Fitting a nanobody to the Bacillus pumilus protein BPUM_1117

The surface covered by this nanobody was a largely helical patch on the putative phosphoesterase BPUM_1117, where acidic side chains lay among small polar and hydrophobic ones. All structures and outcomes described here are computed predictions, unverified by measurement.

Target sequence: MKYGVVLFPSKKLQDIANSYRKRYDPNYALIPPHLTLRTPFELTDLEAAEVVSTLREYAKNASPITLRIKKFSSFAPVNNVIYMKVEPNEEIMALNERLYADPLEGTPEYAFVPHVTVAQKLSDDEHSDVLGTLKLRKIDHEETVDRFHLLYQLENGSWTVYETFILGEEG

Starting nanobody: ELQLVESGGGLVQAGGSLTVSCAASGFPSNVFRMGWSRQAPGKERELVAAIFSDGRTAYADTVKGRFTISRDNAKNTLYLQMNSLKPEDTAMYYCAAFVFRGRKRILSREKYWGQGTQVTVSG

This is the structural model for those sequences.
Amino acid sequence: MKYGVVLFPSKKLQDIANSYRKRYDPNYALIPPHLTLRTPFELTDLEAAEVVSTLREYAKNASPITLRIKKFSSFAPVNNVIYMKVEPNEEIMALNERLYADPLEGTPEYAFVPHVTVAQKLSDDEHSDVLGTLKLRKIDHEETVDRFHLLYQLENGSWTVYETFILGEEG
Amino acid sequence: ELQLVESGGGLVQAGGSLTVSCAASGFPSNVFRMGWSRQAPGKERELVAAIFSDGRTAYADTVKGRFTISRDNAKNTLYLQMNSLKPEDTAMYYCAAFVFRGRKRILSREKYWGQGTQVTVSG
């Protein structure tokens, strides 16, 4: 079974992202607006039990995460993906690093850039148009997220919550 | 010094039962996770059972319904009760413990192994 680790931003940020994702993100119906903390991986049932217990301990020893967003950005020319850029901070970078350590050891394909995707799989023309529009849009937003989630993928490709972890609650 | 010492291995007939034990010394009383792994000749070590600090247990499919993991926190001793043993269960059985060290940003998860105890199932 395929799993992934994400956090979900506030309804306000989700509504902003969805105002573009409905037209410009093929995954609109498969997963809500999110910040990916750990890219997907496969687990057996025994492995999932250990991962859930370990992530719960990591969450107790972490702090709530500040999402500070001051601009939209793009991964072009590597990928035609447009996103709300989340400013890096100690808490989010440390959580990402830990999620690639034992027991979920892996090598990230790219450096971690915290973000919430608003458009992806764009043609070059679509990318130019959407990015040009978003450069005119002012955004200055800050919120605190107190939880993250282990998701799993259903056969139809949609993602659903397997387990939720509360940051700092029992520390 | 953190130590894990297994005992209780031996020869047993197919269909029989055996309990192996693991004495833990130097570990904090709230050990995050303990478990049993096994390694047969020519095979990789595999986790067969785990018990977590909240009392939850998990088992490999190959041993579900036959093996029971338990822990006596007062004695810092881990047990594996093995029933309905098969020749395929023949292996060196290792106790393992995971502990968390540090706090917050310097939290690390550290793994410790015992020396192992041999279980041989004949017939």

Residues are numbered sequentially along each chain, not by an antibody scheme. The binder's CDR1 and CDR2 loops lay along the target helix bearing Glu50, Ser53, Thr54 and Glu57, while CDR3 also reached target Glu90, Arg98 and Asp102. Each mutant was made from the working design, the best so far, and compared with it.

Phe100Trp, in CDR3, made no real difference to predicted complex formation. The larger ring rested against target Thr54, Glu57 and Tyr58, as phenylalanine had, suggesting room for either aromatic. The edit was not kept.

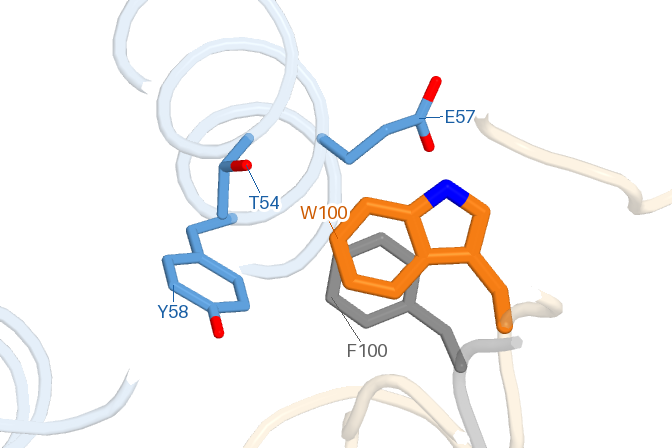
Phe100Trp, with the old side chain in gray, the new in orange, and target Thr54, Glu57 and Tyr58 in blue. These views use one predicted model apiece and draw its polar contacts as dashes; a bond that most other predictions lack is treated as absent in the text.

With Arg109Leu, also in CDR3, predicted binding stayed put. Leucine gave up salt bridges to target Glu50 and Asp102 but still touched Pro103. A new bridge from binder Asp54 to target Arg56 may have compensated. Arginine was retained.

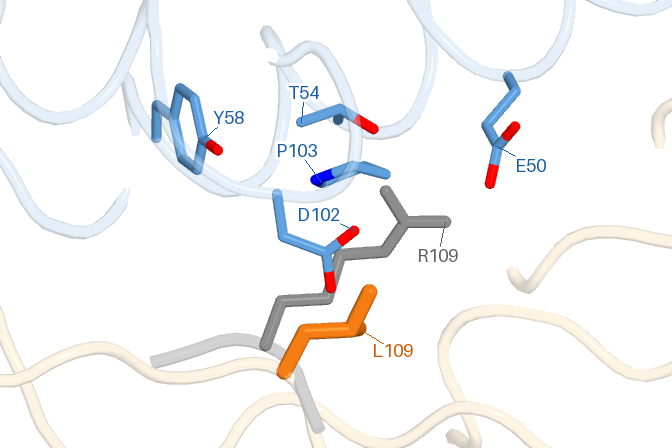
Arg109Leu beside target Glu50, Asp102 and Pro103.

When introduced, Arg109Tyr impaired predicted binding. Tyrosine could not reproduce arginine's salt bridges, but neither could leucine, so its bulk or rigidity may have mattered. The complex was too uncertain to show new contacts.

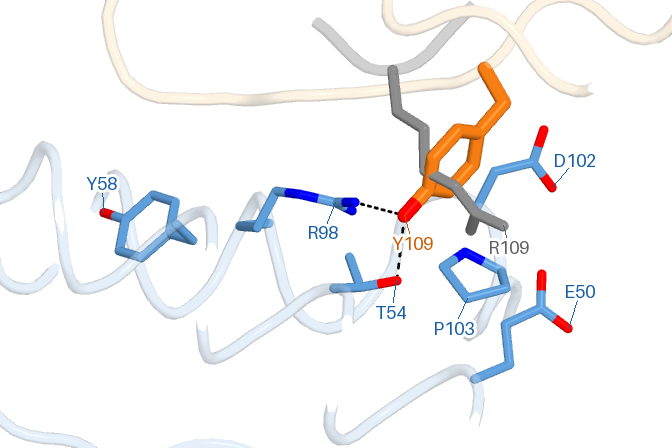
Arg109Tyr with target Glu50, Arg98, Asp102 and Pro103.

Given Phe32Gln + Arg33Tyr in CDR1, the mutant was expected to far surpass the working design, and replaced it. Phenylalanine had lain against target Ser53, Thr54 and Glu57; glutamine hydrogen-bonded to the first two. Tyrosine exchanged arginine's salt bridge with target Glu50 for a hydrogen bond and packing. An amide plausibly suited those hydroxyl-bearing residues, but neither edit could be credited alone.

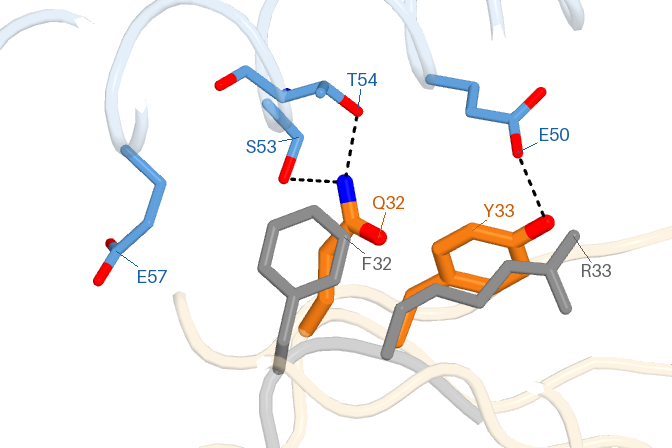
Phe32Gln + Arg33Tyr beside target Glu50, Ser53, Thr54 and Glu57.

The computed consequence of Arg109Phe was a loss in binding. The ring lay against target Asp102 and Pro103, but the salt bridges to Glu50 and Asp102 vanished. An aromatic face was probably a poor partner for these carboxylates.

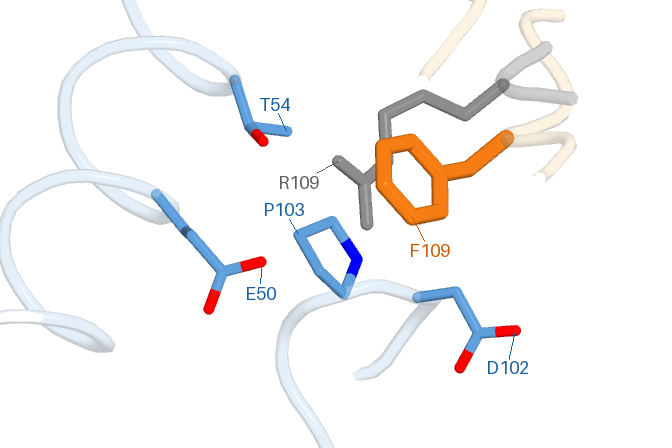
Arg109Phe with target Glu50, Asp102 and Pro103.

With Tyr33Arg + Ala58Ile, predicted binding went down. Binder Arg33 regained its salt bridge to target Glu50, while isoleucine in CDR2 extended alanine's contact with target Leu46 to Ala49. Binder Lys64 lost its bridge to target Asp45. Either edit could have been responsible.

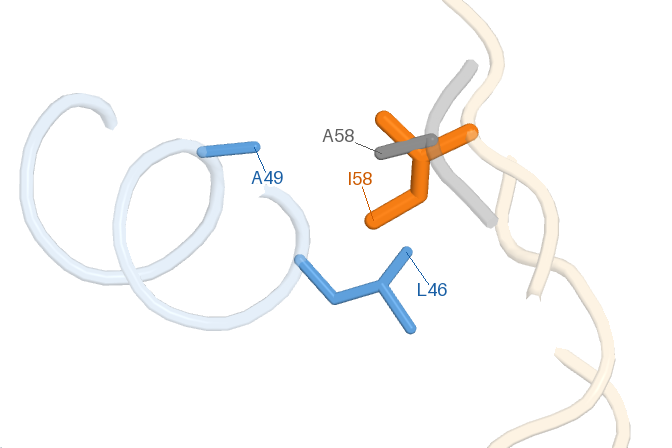
Ala58Ile beside target Leu46 and Ala49.

Introducing Phe52Ser in CDR2 severely impaired modelled binding. Phenylalanine had covered target Ala49, Glu50 and Ser53, whereas serine only grazed Ser53. Binder Gln32 and Tyr33 also lost hydrogen bonds, suggesting that the ring both covered the helix and supported its neighbours.

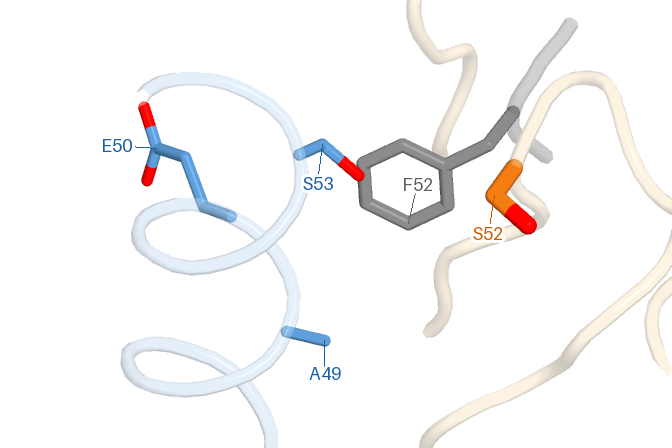
Phe52Ser with target Ala49, Glu50 and Ser53.

Given Ala58Trp + Lys104His, the mutant was expected to fall far short of the working design. Tryptophan touched target Asp45 as well as Leu46. In CDR3, the backbone hydrogen bonding of position 104 moved from target Asn61 and Arg98 to Asp102. The binder shifted, perhaps to accommodate tryptophan, although the two effects could not be separated.

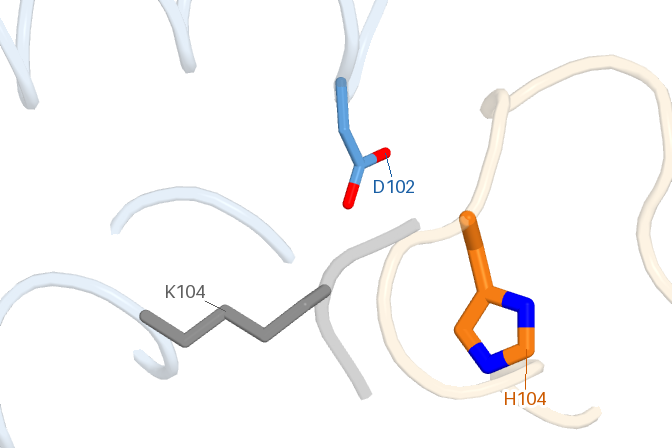
Lys104His near target Asp102, with the old binder laid onto the new pose.

Phe100Arg brought a large predicted loss in complex formation. Phenylalanine had rested on target Thr54 and Glu57, and the mutant could not be placed reliably. Despite the nearby acid, this site seemed to prefer a ring to a flexible cation.

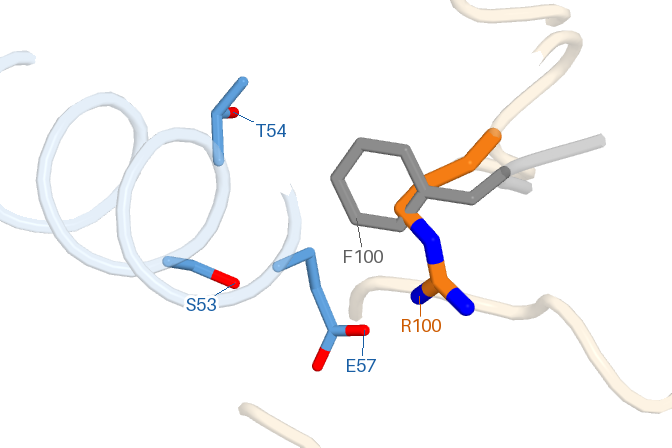
Phe100Arg with target Ser53, Thr54 and Glu57.

With Leu107Asn in CDR3, computed binding went down. Leucine had nestled against target Glu57, Tyr58 and Asn61; asparagine found no lasting partner. Binder Lys104 and Arg105 also lost backbone hydrogen bonds to the target, so hydrophobic packing had probably steadied the loop.

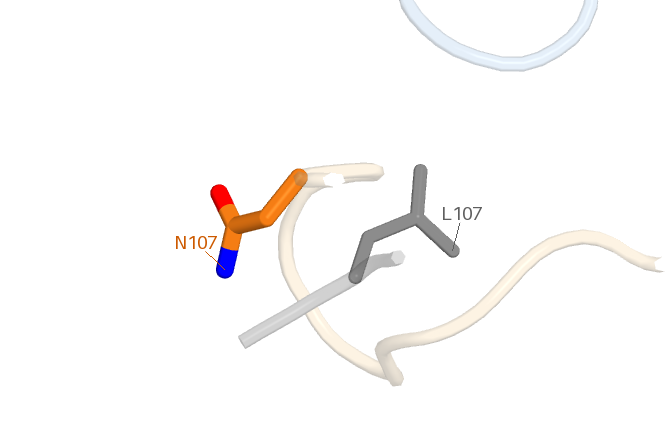
Leu107Asn, with the old binder laid onto the new pose.

When introduced together in CDR3, Phe100Lys + Arg105Tyr greatly impaired predicted binding. They removed the ring lying on target Thr54 and Glu57 and the charge paired with target Glu90. No dependable arrangement emerged to show which mattered more.

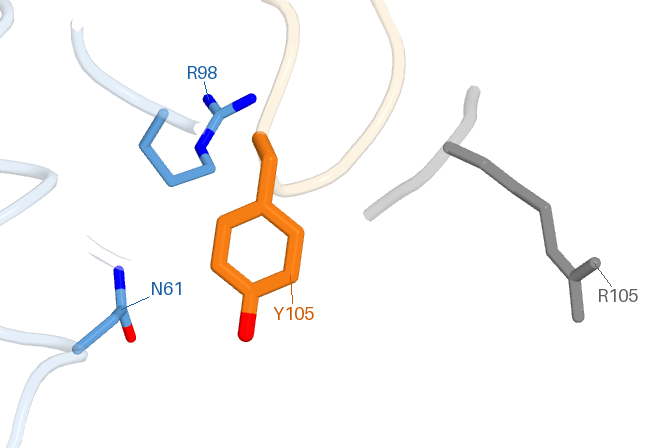
Arg105Tyr near target Asn61 and Arg98, with the old binder laid onto the new pose.

Given Phe100Asp, the mutant was expected to fall short of the working design. Aspartate scarcely reached target Thr54 and Glu57, which phenylalanine had covered. Charge repulsion may have contributed, but as arginine had also fared poorly, lost aromatic packing was the simpler explanation.

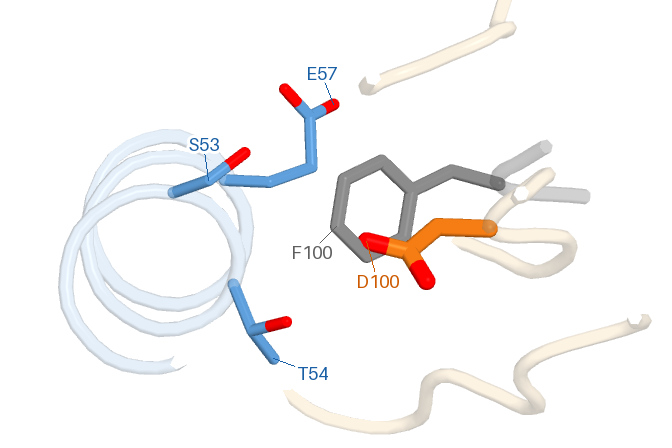
Phe100Asp beside target Ser53, Thr54 and Glu57.

Arg105Tyr alone gave a slight predicted gain in binding and was carried forward. Arginine's salt bridge to target Glu90 and backbone hydrogen bond to Arg98 gave way to packing against target Tyr58, Ala62, Glu90, Glu91 and Ala94, with hydrogen bonds to Ser63. Lost backbone bonds from binder Lys104 may have limited the benefit. This result implicated Phe100Lys in the earlier pair.

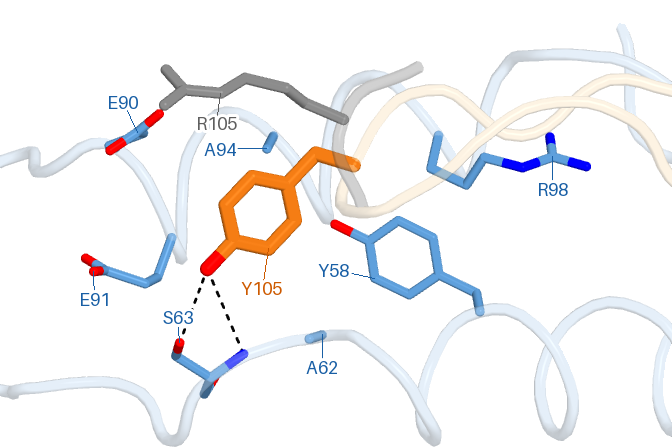
Arg105Tyr among target Tyr58, Ala62, Ser63, Glu90 and Ala94.

When Arg109Phe was made in this new working design, predicted binding went down again. Ring contacts with target Asp102 and Pro103 apparently did not repay the loss of arginine's salt bridges to Glu50 and Asp102.

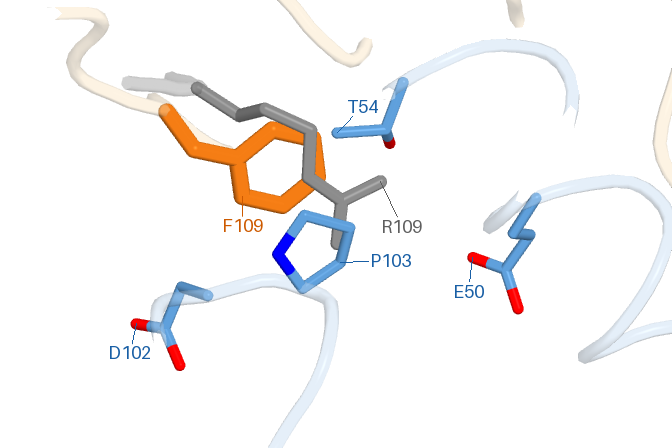
Arg109Phe beside target Glu50, Asp102 and Pro103.

Introducing Phe98Lys in CDR3 slightly improved modelled binding, and the edit was kept. Phenylalanine had only brushed target Glu50, whereas lysine formed a salt bridge with it, plausibly making better use of the position. Binder Leu107 lost its backbone hydrogen bond to target Arg98.

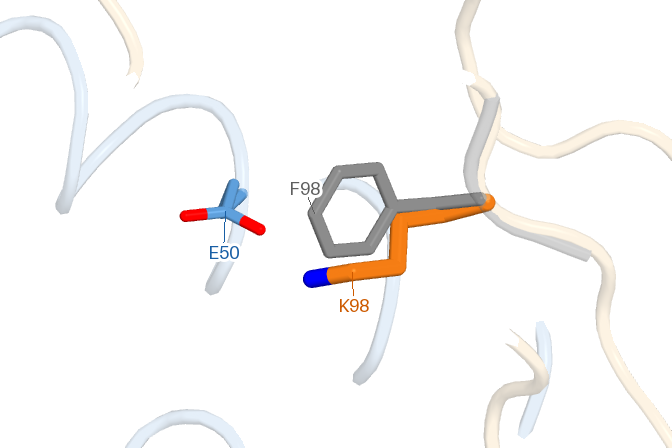
Phe98Lys beside target Glu50.

Given Gln32His + Lys104Gly, the mutant was expected to bind far less well than the working design. Histidine preserved glutamine's hydrogen bonds to target Glu50, Ser53 and Thr54, and position 104 made little contact before or after, so these contacts did not explain the drop. Glycine may have loosened CDR3, where Tyr105 lost packing, but binder Tyr33 also lost its hydrogen bond, and neither edit was tested alone.

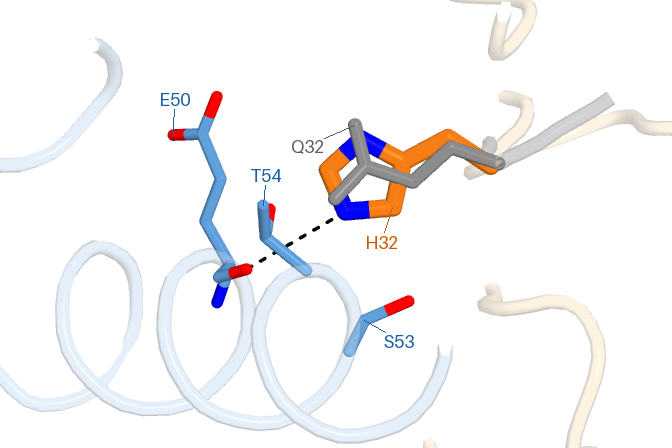
Gln32His with target Glu50, Ser53 and Thr54.

The predicted consequence of Phe100Trp + Arg109Leu was a loss in binding. Tryptophan kept contact with target Glu57 but traded Thr54 for Ser53, while leucine touched target Asp102 without arginine's salt bridges. Each edit had been neutral in the starting design, so either their combination or the changed surroundings probably mattered.

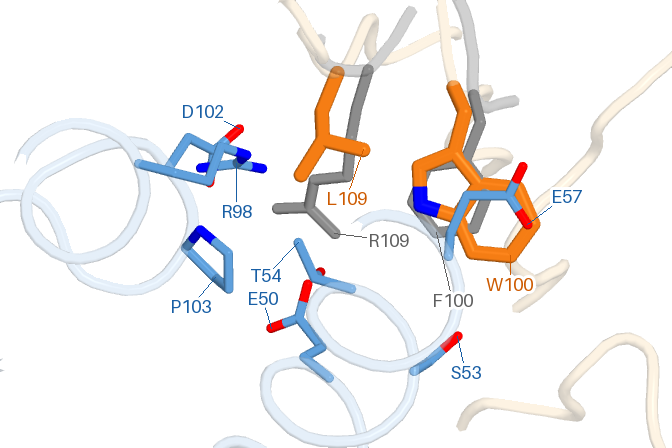
Phe100Trp + Arg109Leu with target Glu50, Ser53, Thr54, Glu57 and Asp102.

The best design overall carried Phe32Gln + Arg33Tyr + Phe98Lys + Arg105Tyr. Its interface was modelled with confidence, and its predicted binding far exceeded that of the start.

Final nanobody: ELQLVESGGGLVQAGGSLTVSCAASGFPSNVQYMGWSRQAPGKERELVAAIFSDGRTAYADTVKGRFTISRDNAKNTLYLQMNSLKPEDTAMYYCAAKVFRGRKYILSREKYWGQGTQVTVSG

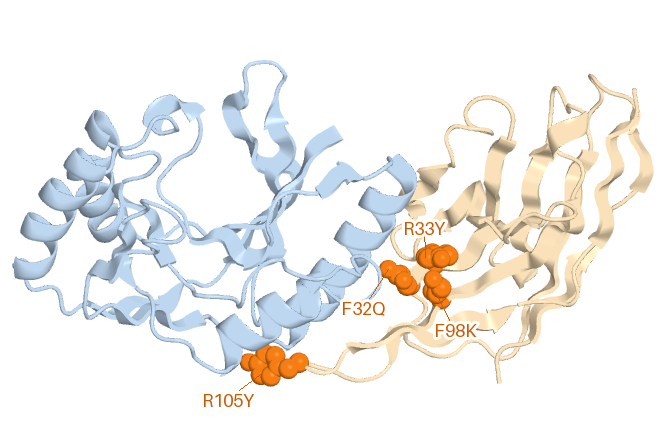
The whole final complex, with the target pale blue, the binder pale orange and side chains that differ from the start as orange spheres.

The predictions favored a binder that met the target's polar helix with hydrogen-bonding side chains, Gln32 and Tyr33 as a pair, flanked by hydrophobic packing from Phe52, Phe100 and Leu107. They also favored positive charge at binder positions 98 and 109, both facing target Glu50 and the latter Asp102 too, and a tyrosine at 105 reaching target Tyr58 and Ser63, although the gains at 98 and 105 were slight. They disfavored small or polar replacements at binder positions 52 and 107, charge of either sign at 100 and aromatic rings at 109. Larger residues at 58 and replacements of Lys104 were also suspect, but were seen only in pairs. On this acidic surface, positive charge was expected to help where it reached a carboxylate without displacing a well-packed ring.